Changes to a minibinder against a Clostridium head-tail adaptor protein

Target, the head-tail adaptor protein from Clostridium: MNDMKNRKINILHYVEYENELGETDKKLDYLVKNIWAYYRHATTKETQQAIIANTEVQAVFKINWRNDIDLDCIIEYNGKKYYITDIDDLEGYKSDLKITAYTKDNYNENN

Starting minibinder: NNLTPEELEELKAKQFLKKPLLAQNIARHDIYSKDFKEAAKYVKEFESLIKEFEKKFPKYKKDLVKFKKILKGFQKTLKKQEEREKKKNGGNN

In silico complex, binder last:
Amino acid sequence: MNDMKNRKINILHYVEYENELGETDKKLDYLVKNIWAYYRHATTKETQQAIIANTEVQAVFKINWRNDIDLDCIIEYNGKKYYITDIDDLEGYKSDLKITAYTKDNYNENN
Amino acid sequence: NNLTPEELEELKAKQFLKKPLLAQNIARHDIYSKDFKEAAKYVKEFESLIKEFEKKFPKYKKDLVKFKKILKGFQKTLKKQEEREKKKNGGNN
Repeated sequence: MNDMKNRKINILHYVEYENELGETDKKLDYLVKNIWAYYRHATTKETQQAIIANTEVQAVFKINWRNDIDLDCIIEYNGKKYYITDIDDLEGYKSDLKITAYTKDNYNENN
Repeated sequence: NNLTPEELEELKAKQFLKKPLLAQNIARHDIYSKDFKEAAKYVKEFESLIKEFEKKFPKYKKDLVKFKKILKGFQKTLKKQEEREKKKNGGNN
């Protein structure tokens, strides 16, 4: 891989808890903070598969392999939240994870 | 080539479900971050995508069970927050 992991990101995930009504619910919590990642804007080809209203930018992240990231995780980078659409383990060699994600235009502009 | 029409429809339904999953993820994050204006926008998108799936893929309604439960939870949370804002504004203003 010639791609440098020179950007710091946080990864959030949802954890289950029992709410005040005794119902099973989920809350967002940090899975890992301040890990190194490669970052670039997604190509047009990469953006065509899953778009909803009000998403602006598709991005590609690459991180060291780990087994605790799923499609429900959220990447926090440079004050923006990126919502994951695809995770590619690059043929299962446990080297890197390639993550395709989307950000929204108007999420909390001060982050 | 080797997919029956039924198998192809199931594949299309599964591919479609990526959309409400994304909307759910964004809405949940907005709610947890207390960004309720943005949350309301994505909860409406989530609801719209659930209705569209149900219309396009009625045979696959069972795949919506979890989504519908989560949608109800989001709507309940937003309604509570809206009521809190009414009381706050009426009491201060």

Every structure and binding outcome here was computed, not measured.

1. Model output for N25L, in the binder's first helix, indicated impaired binding relative to the start. Leucine is close to asparagine in size but cannot make side-chain hydrogen bonds. Neither design could be placed reliably on the target, so no contact explained the loss.

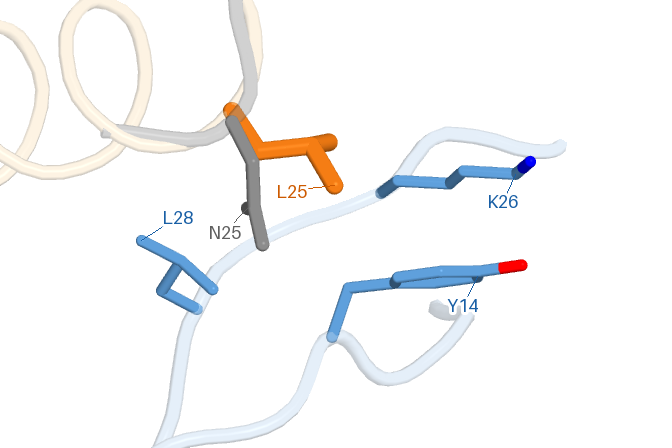
N25L near target Y14, K26 and L28, with the old binder laid onto the new pose (old side chain gray, new one orange, target residues blue). Dashes in these pictures mark polar contacts in a single prediction; the discussion ignores those that don't recur across predictions.

2. When N25Y was modeled, the complex was destabilized. The binding mode stayed uncertain with this large aromatic side chain too, and the binder kept N25.

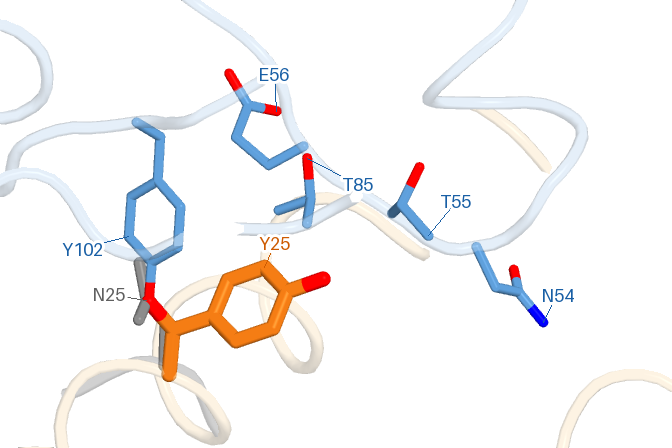
N25Y near target N54, T55, E56, T85 and Y102, with the old binder laid onto the new pose.

3. For the H29N variant, one turn further along the same helix, the predicted strength of binding persisted at about the starting level. Trading one polar side chain for another left the binder without a settled position, and the change was dropped.

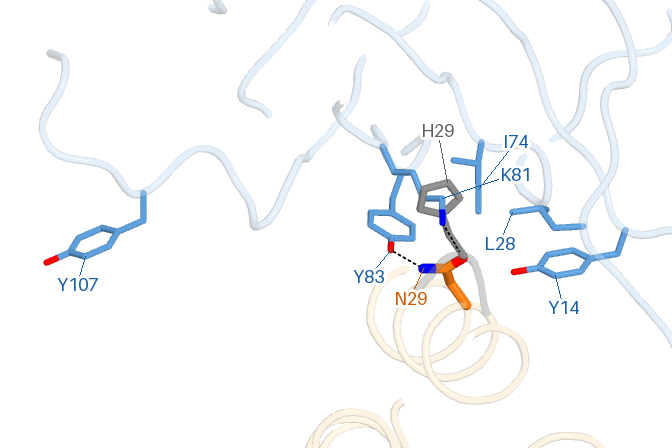
H29N among target Y14, L28, I74, K81, Y83 and Y107.

4. Scoring H29I suggested poorer binding than the start. There were no dependable contacts to interpret, but simply making this position hydrophobic was apparently not enough.

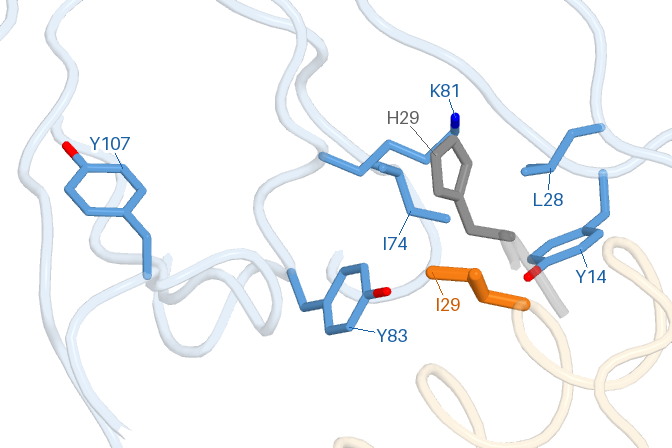
H29I among target Y14, L28, I74, K81, Y83 and Y107.

5. With L21M, also in the first helix, binding was expected to stay about level with the start. This design did take up a defined position, with the flexible methionine against target L71. That brought no clear advantage, so the starting sequence remained the best design so far.

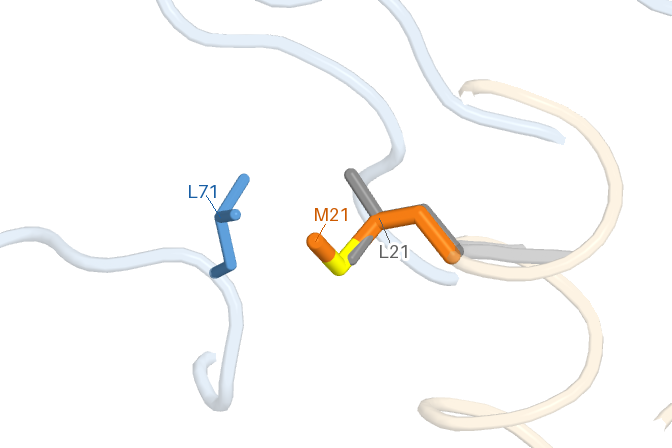
L21M beside target L71, with the old binder laid onto the new pose.

6. Model output for H29F indicated improved binding. Where the histidine design had no reliable placement, F29 nestled against target L28, I74, K81 and Y83, and its backbone hydrogen-bonded to target Y14. A flat, nonpolar ring probably filled this largely hydrophobic patch better than polar histidine and asparagine or the shorter, branched isoleucine. H29F was carried forward.

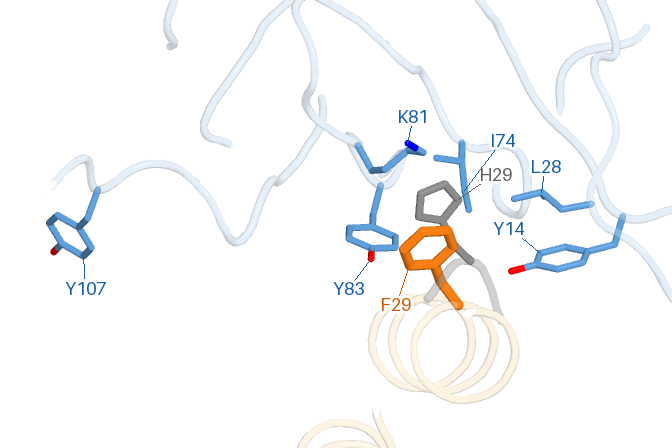
H29F among target Y14, L28, I74, K81, Y83 and Y107.

7. When K88A was modeled on the H29F design, the complex was essentially unaffected. Neither lysine nor alanine at this third-helix position made lasting contact with the target, and K88 stayed.

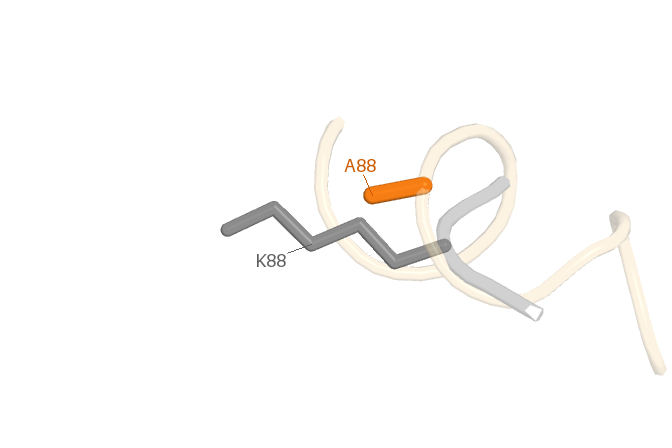
K88A, with the old binder laid onto the new pose and no target residue close enough to draw.

8. For the Q15E+R28M variant, the predicted strength of binding grew greatly. In the first helix, Q15 had only grazed target A53 and N54, and E15 just brushed target Q49. Both R28 and M28 lay against target Y14, but methionine removed a positive charge close to target K26, plausibly relieving repulsion. The binder also shifted: its L22 reached target I52, and its N25 gained contact with target Y83 and a hydrogen bond to the backbone of target I84. Binder K18 lost its contact with target T55 and its salt bridge to D86, while binder K19 left target N54. Neither change was tested alone, so the credit could not be divided. Both joined H29F in the best design so far.

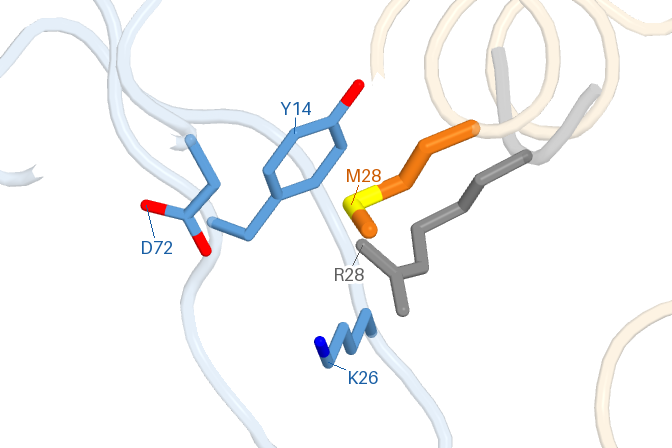
R28M near target Y14, K26 and D72.

9. Scoring L22H suggested far poorer binding. From the first helix, L22 had rested against target I52, T85 and Y102, whereas the histidine design had no dependable binding mode. A polar ring was probably a poor match for the nonpolar surfaces that leucine had covered.

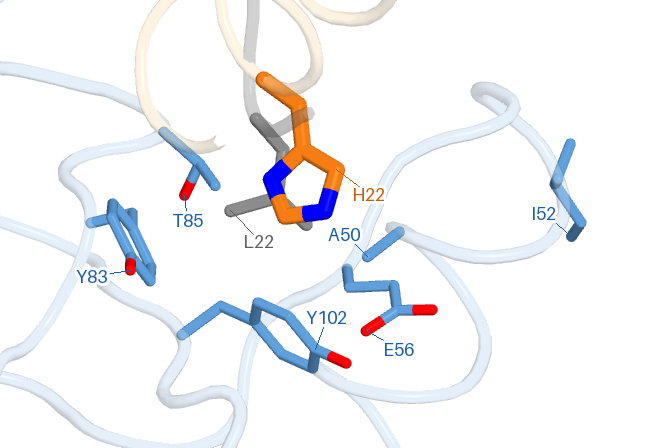
L22H among target A50, I52, E56, Y83, T85 and Y102.

10. With L22M+F29L, binding was expected to fall far below that of the best design so far. Both side chains remained hydrophobic, yet the binder no longer settled in one place. The patches around target I52 and L28 may therefore depend on shape as well as greasiness, although either change could have caused most of the loss.

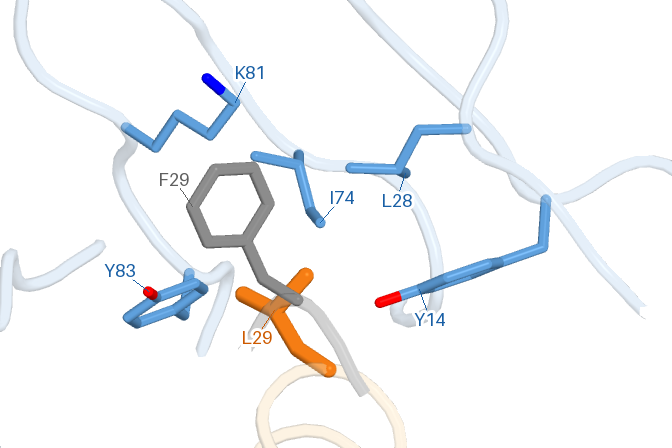
F29L among target Y14, L28, I74, K81 and Y83.

11. Model output for N25W+I26F indicated severely impaired binding. Binder N25 had hydrogen-bonded to the backbone of target L71 and I84 and touched Y83, while binder I26 had lain against target Y83 and K104. The variant could not be placed reliably. Losing the amide and crowding two large rings into the interface were both plausible causes, and this design did not separate them.

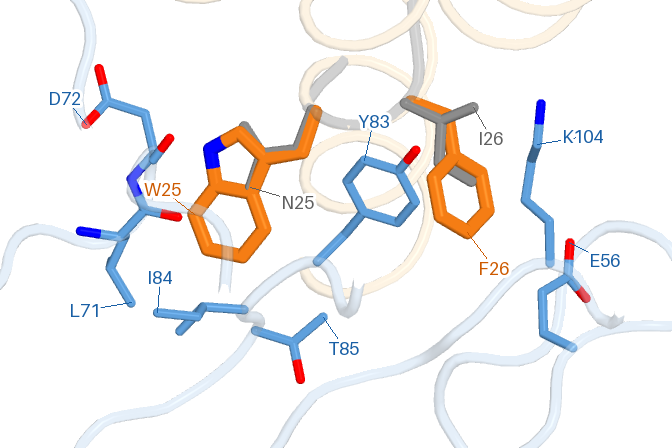
N25W+I26F laid onto the earlier design's pose, near target E56, L71, D72, Y83, I84, T85 and K104.

12. When L21N was modeled, the complex was strongly destabilized. Leucine had contacted target L71 and T85, but asparagine reached only L71. Binder K18 regained its salt bridge to target D86, which did not make up the difference. Since methionine had been tolerated here in the starting design, the likely problem was replacing a nonpolar side chain with a polar one.

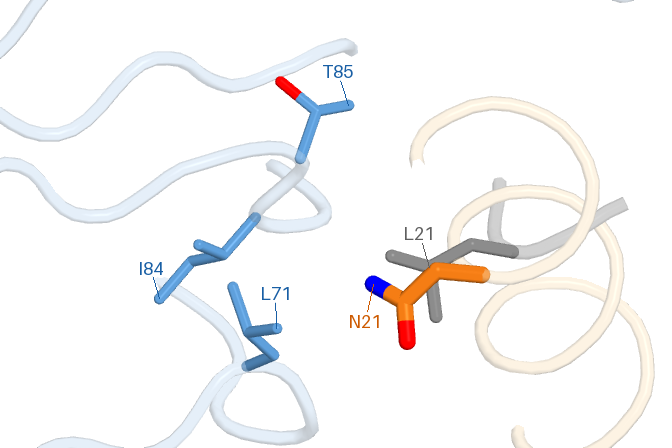
L21N beside target L71, I84 and T85.

13. For the F29P+R84K variant, the predicted strength of binding shrank sharply, and the binder's placement became uncertain. Proline removed the ring that had covered target L28, I74, K81 and Y83, and it also tends to disrupt helices. Binder R84, in the third helix, had made no steady contact, so F29P was the likelier cause, though it was not tested alone.

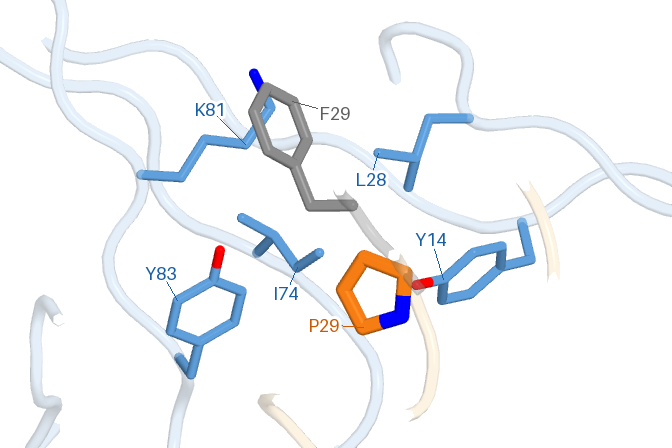
F29P among target Y14, L28, I74, K81 and Y83.

14. Scoring K12E suggested better binding. Neither lysine nor glutamate at this first-helix position touched the target consistently, so the contacts did not explain the gain. Reducing the positive charge of a lysine-rich binder might have helped indirectly. K12E was carried forward with Q15E+R28M+H29F.

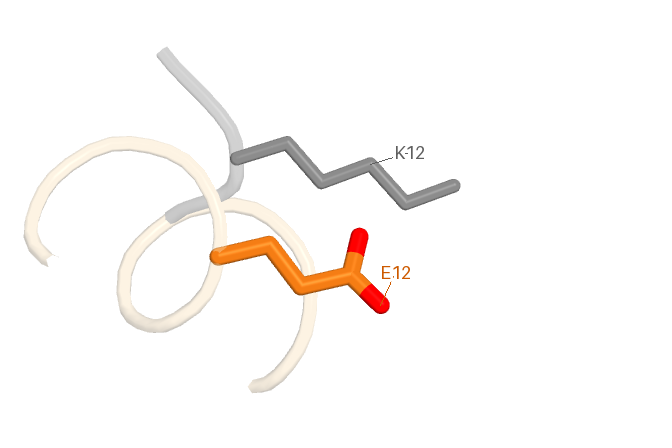
K12E, with no target residue close enough to draw.

15. With F46K, binding was expected to drop far below that of the best design so far. F46, in the binder's second helix, had no lasting contact with the target, yet the lysine variant lost its defined binding mode. The phenylalanine may have helped hold the binder's own helices together, a job poorly suited to a charged side chain.

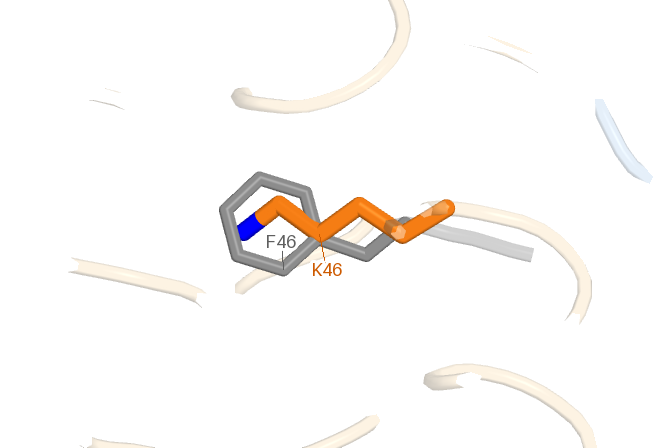
F46K laid onto the earlier design's pose, with no target residue close enough to draw.

16. Model output for E9L+F46K indicated greatly impaired binding, again without a reliable placement. Binder E9, early in the first helix, had not engaged the target steadily either. F46K alone had been enough for a large loss, and E9L did not rescue it.

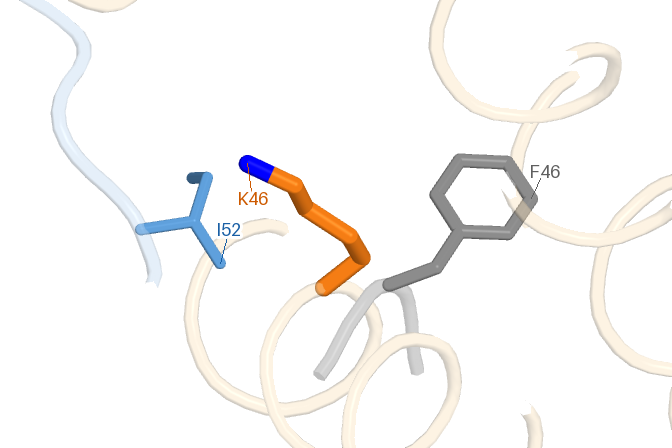
F46K near target I52, with the variant laid onto the earlier design's pose.

17. When Y32R was modeled, the complex was severely destabilized. This first-helix tyrosine had lain against target Y14, K27 and L28, while the arginine design found no settled position. Arginine probably gave up useful ring packing and may also have been repelled by target K26 and K27.

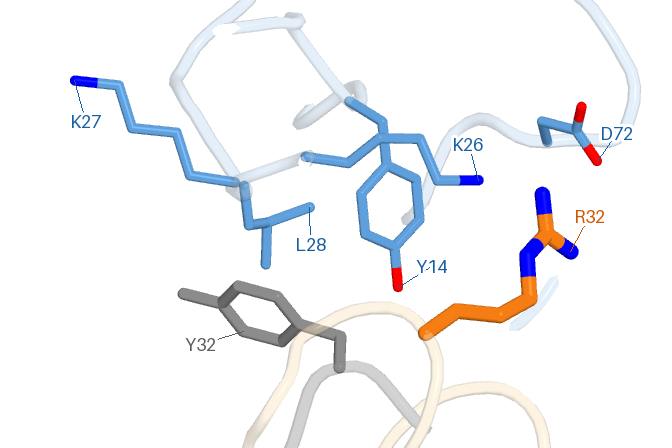
Y32R near target Y14, K26, K27, L28 and D72.

The best design overall was design 14, carrying K12E+Q15E+R28M+H29F, and it was predicted to bind far better than the start.

Its sequence: NNLTPEELEELEAKEFLKKPLLAQNIAMFDIYSKDFKEAAKYVKEFESLIKEFEKKFPKYKKDLVKFKKILKGFQKTLKKQEEREKKKNGGNN

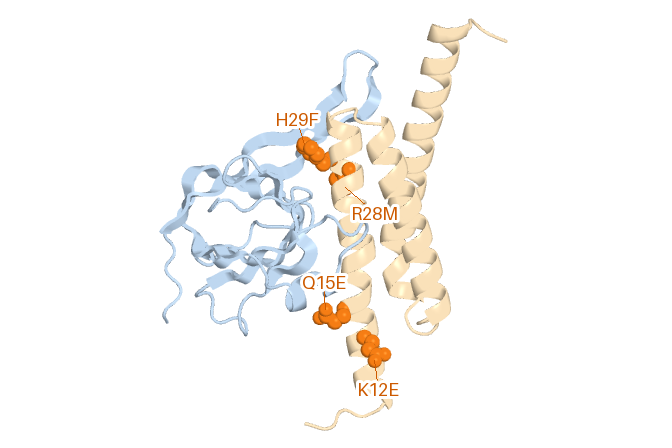
The whole final complex, with the target pale blue, the binder pale orange and the side chains of K12E+Q15E+R28M+H29F as orange spheres.

The predictions favored a binder whose first helix presented a mostly nonpolar face. At one end, binder L21 covered target L71 and T85, and binder L22 covered target A50, I52, T85 and Y102. At the other, the favored side chains were aromatic: F29 against target L28, I74, K81 and Y83, and Y32 against target Y14, K27 and L28, with an uncharged M28 alongside on target Y14. In between, binder I26 lay against target Y83 and K104, and the small amide of N25 hydrogen-bonded to the target backbone at L71 and I84.

Other modeled contacts surrounded this face, though no change tested them. Binder D30 and E38 formed salt bridges with target K104, and binder K80 formed one with target E23. Binder Y42 touched target I52 and K104 and hydrogen-bonded to E56.

The predictions also favored glutamate over lysine at binder position 12, and keeping F46, although neither position contacted the target steadily. They argued against polar side chains at 21 and 22, larger hydrophobic ones at 25, replacing the phenylalanine at 29, and probably positive charge near target K26 and K27.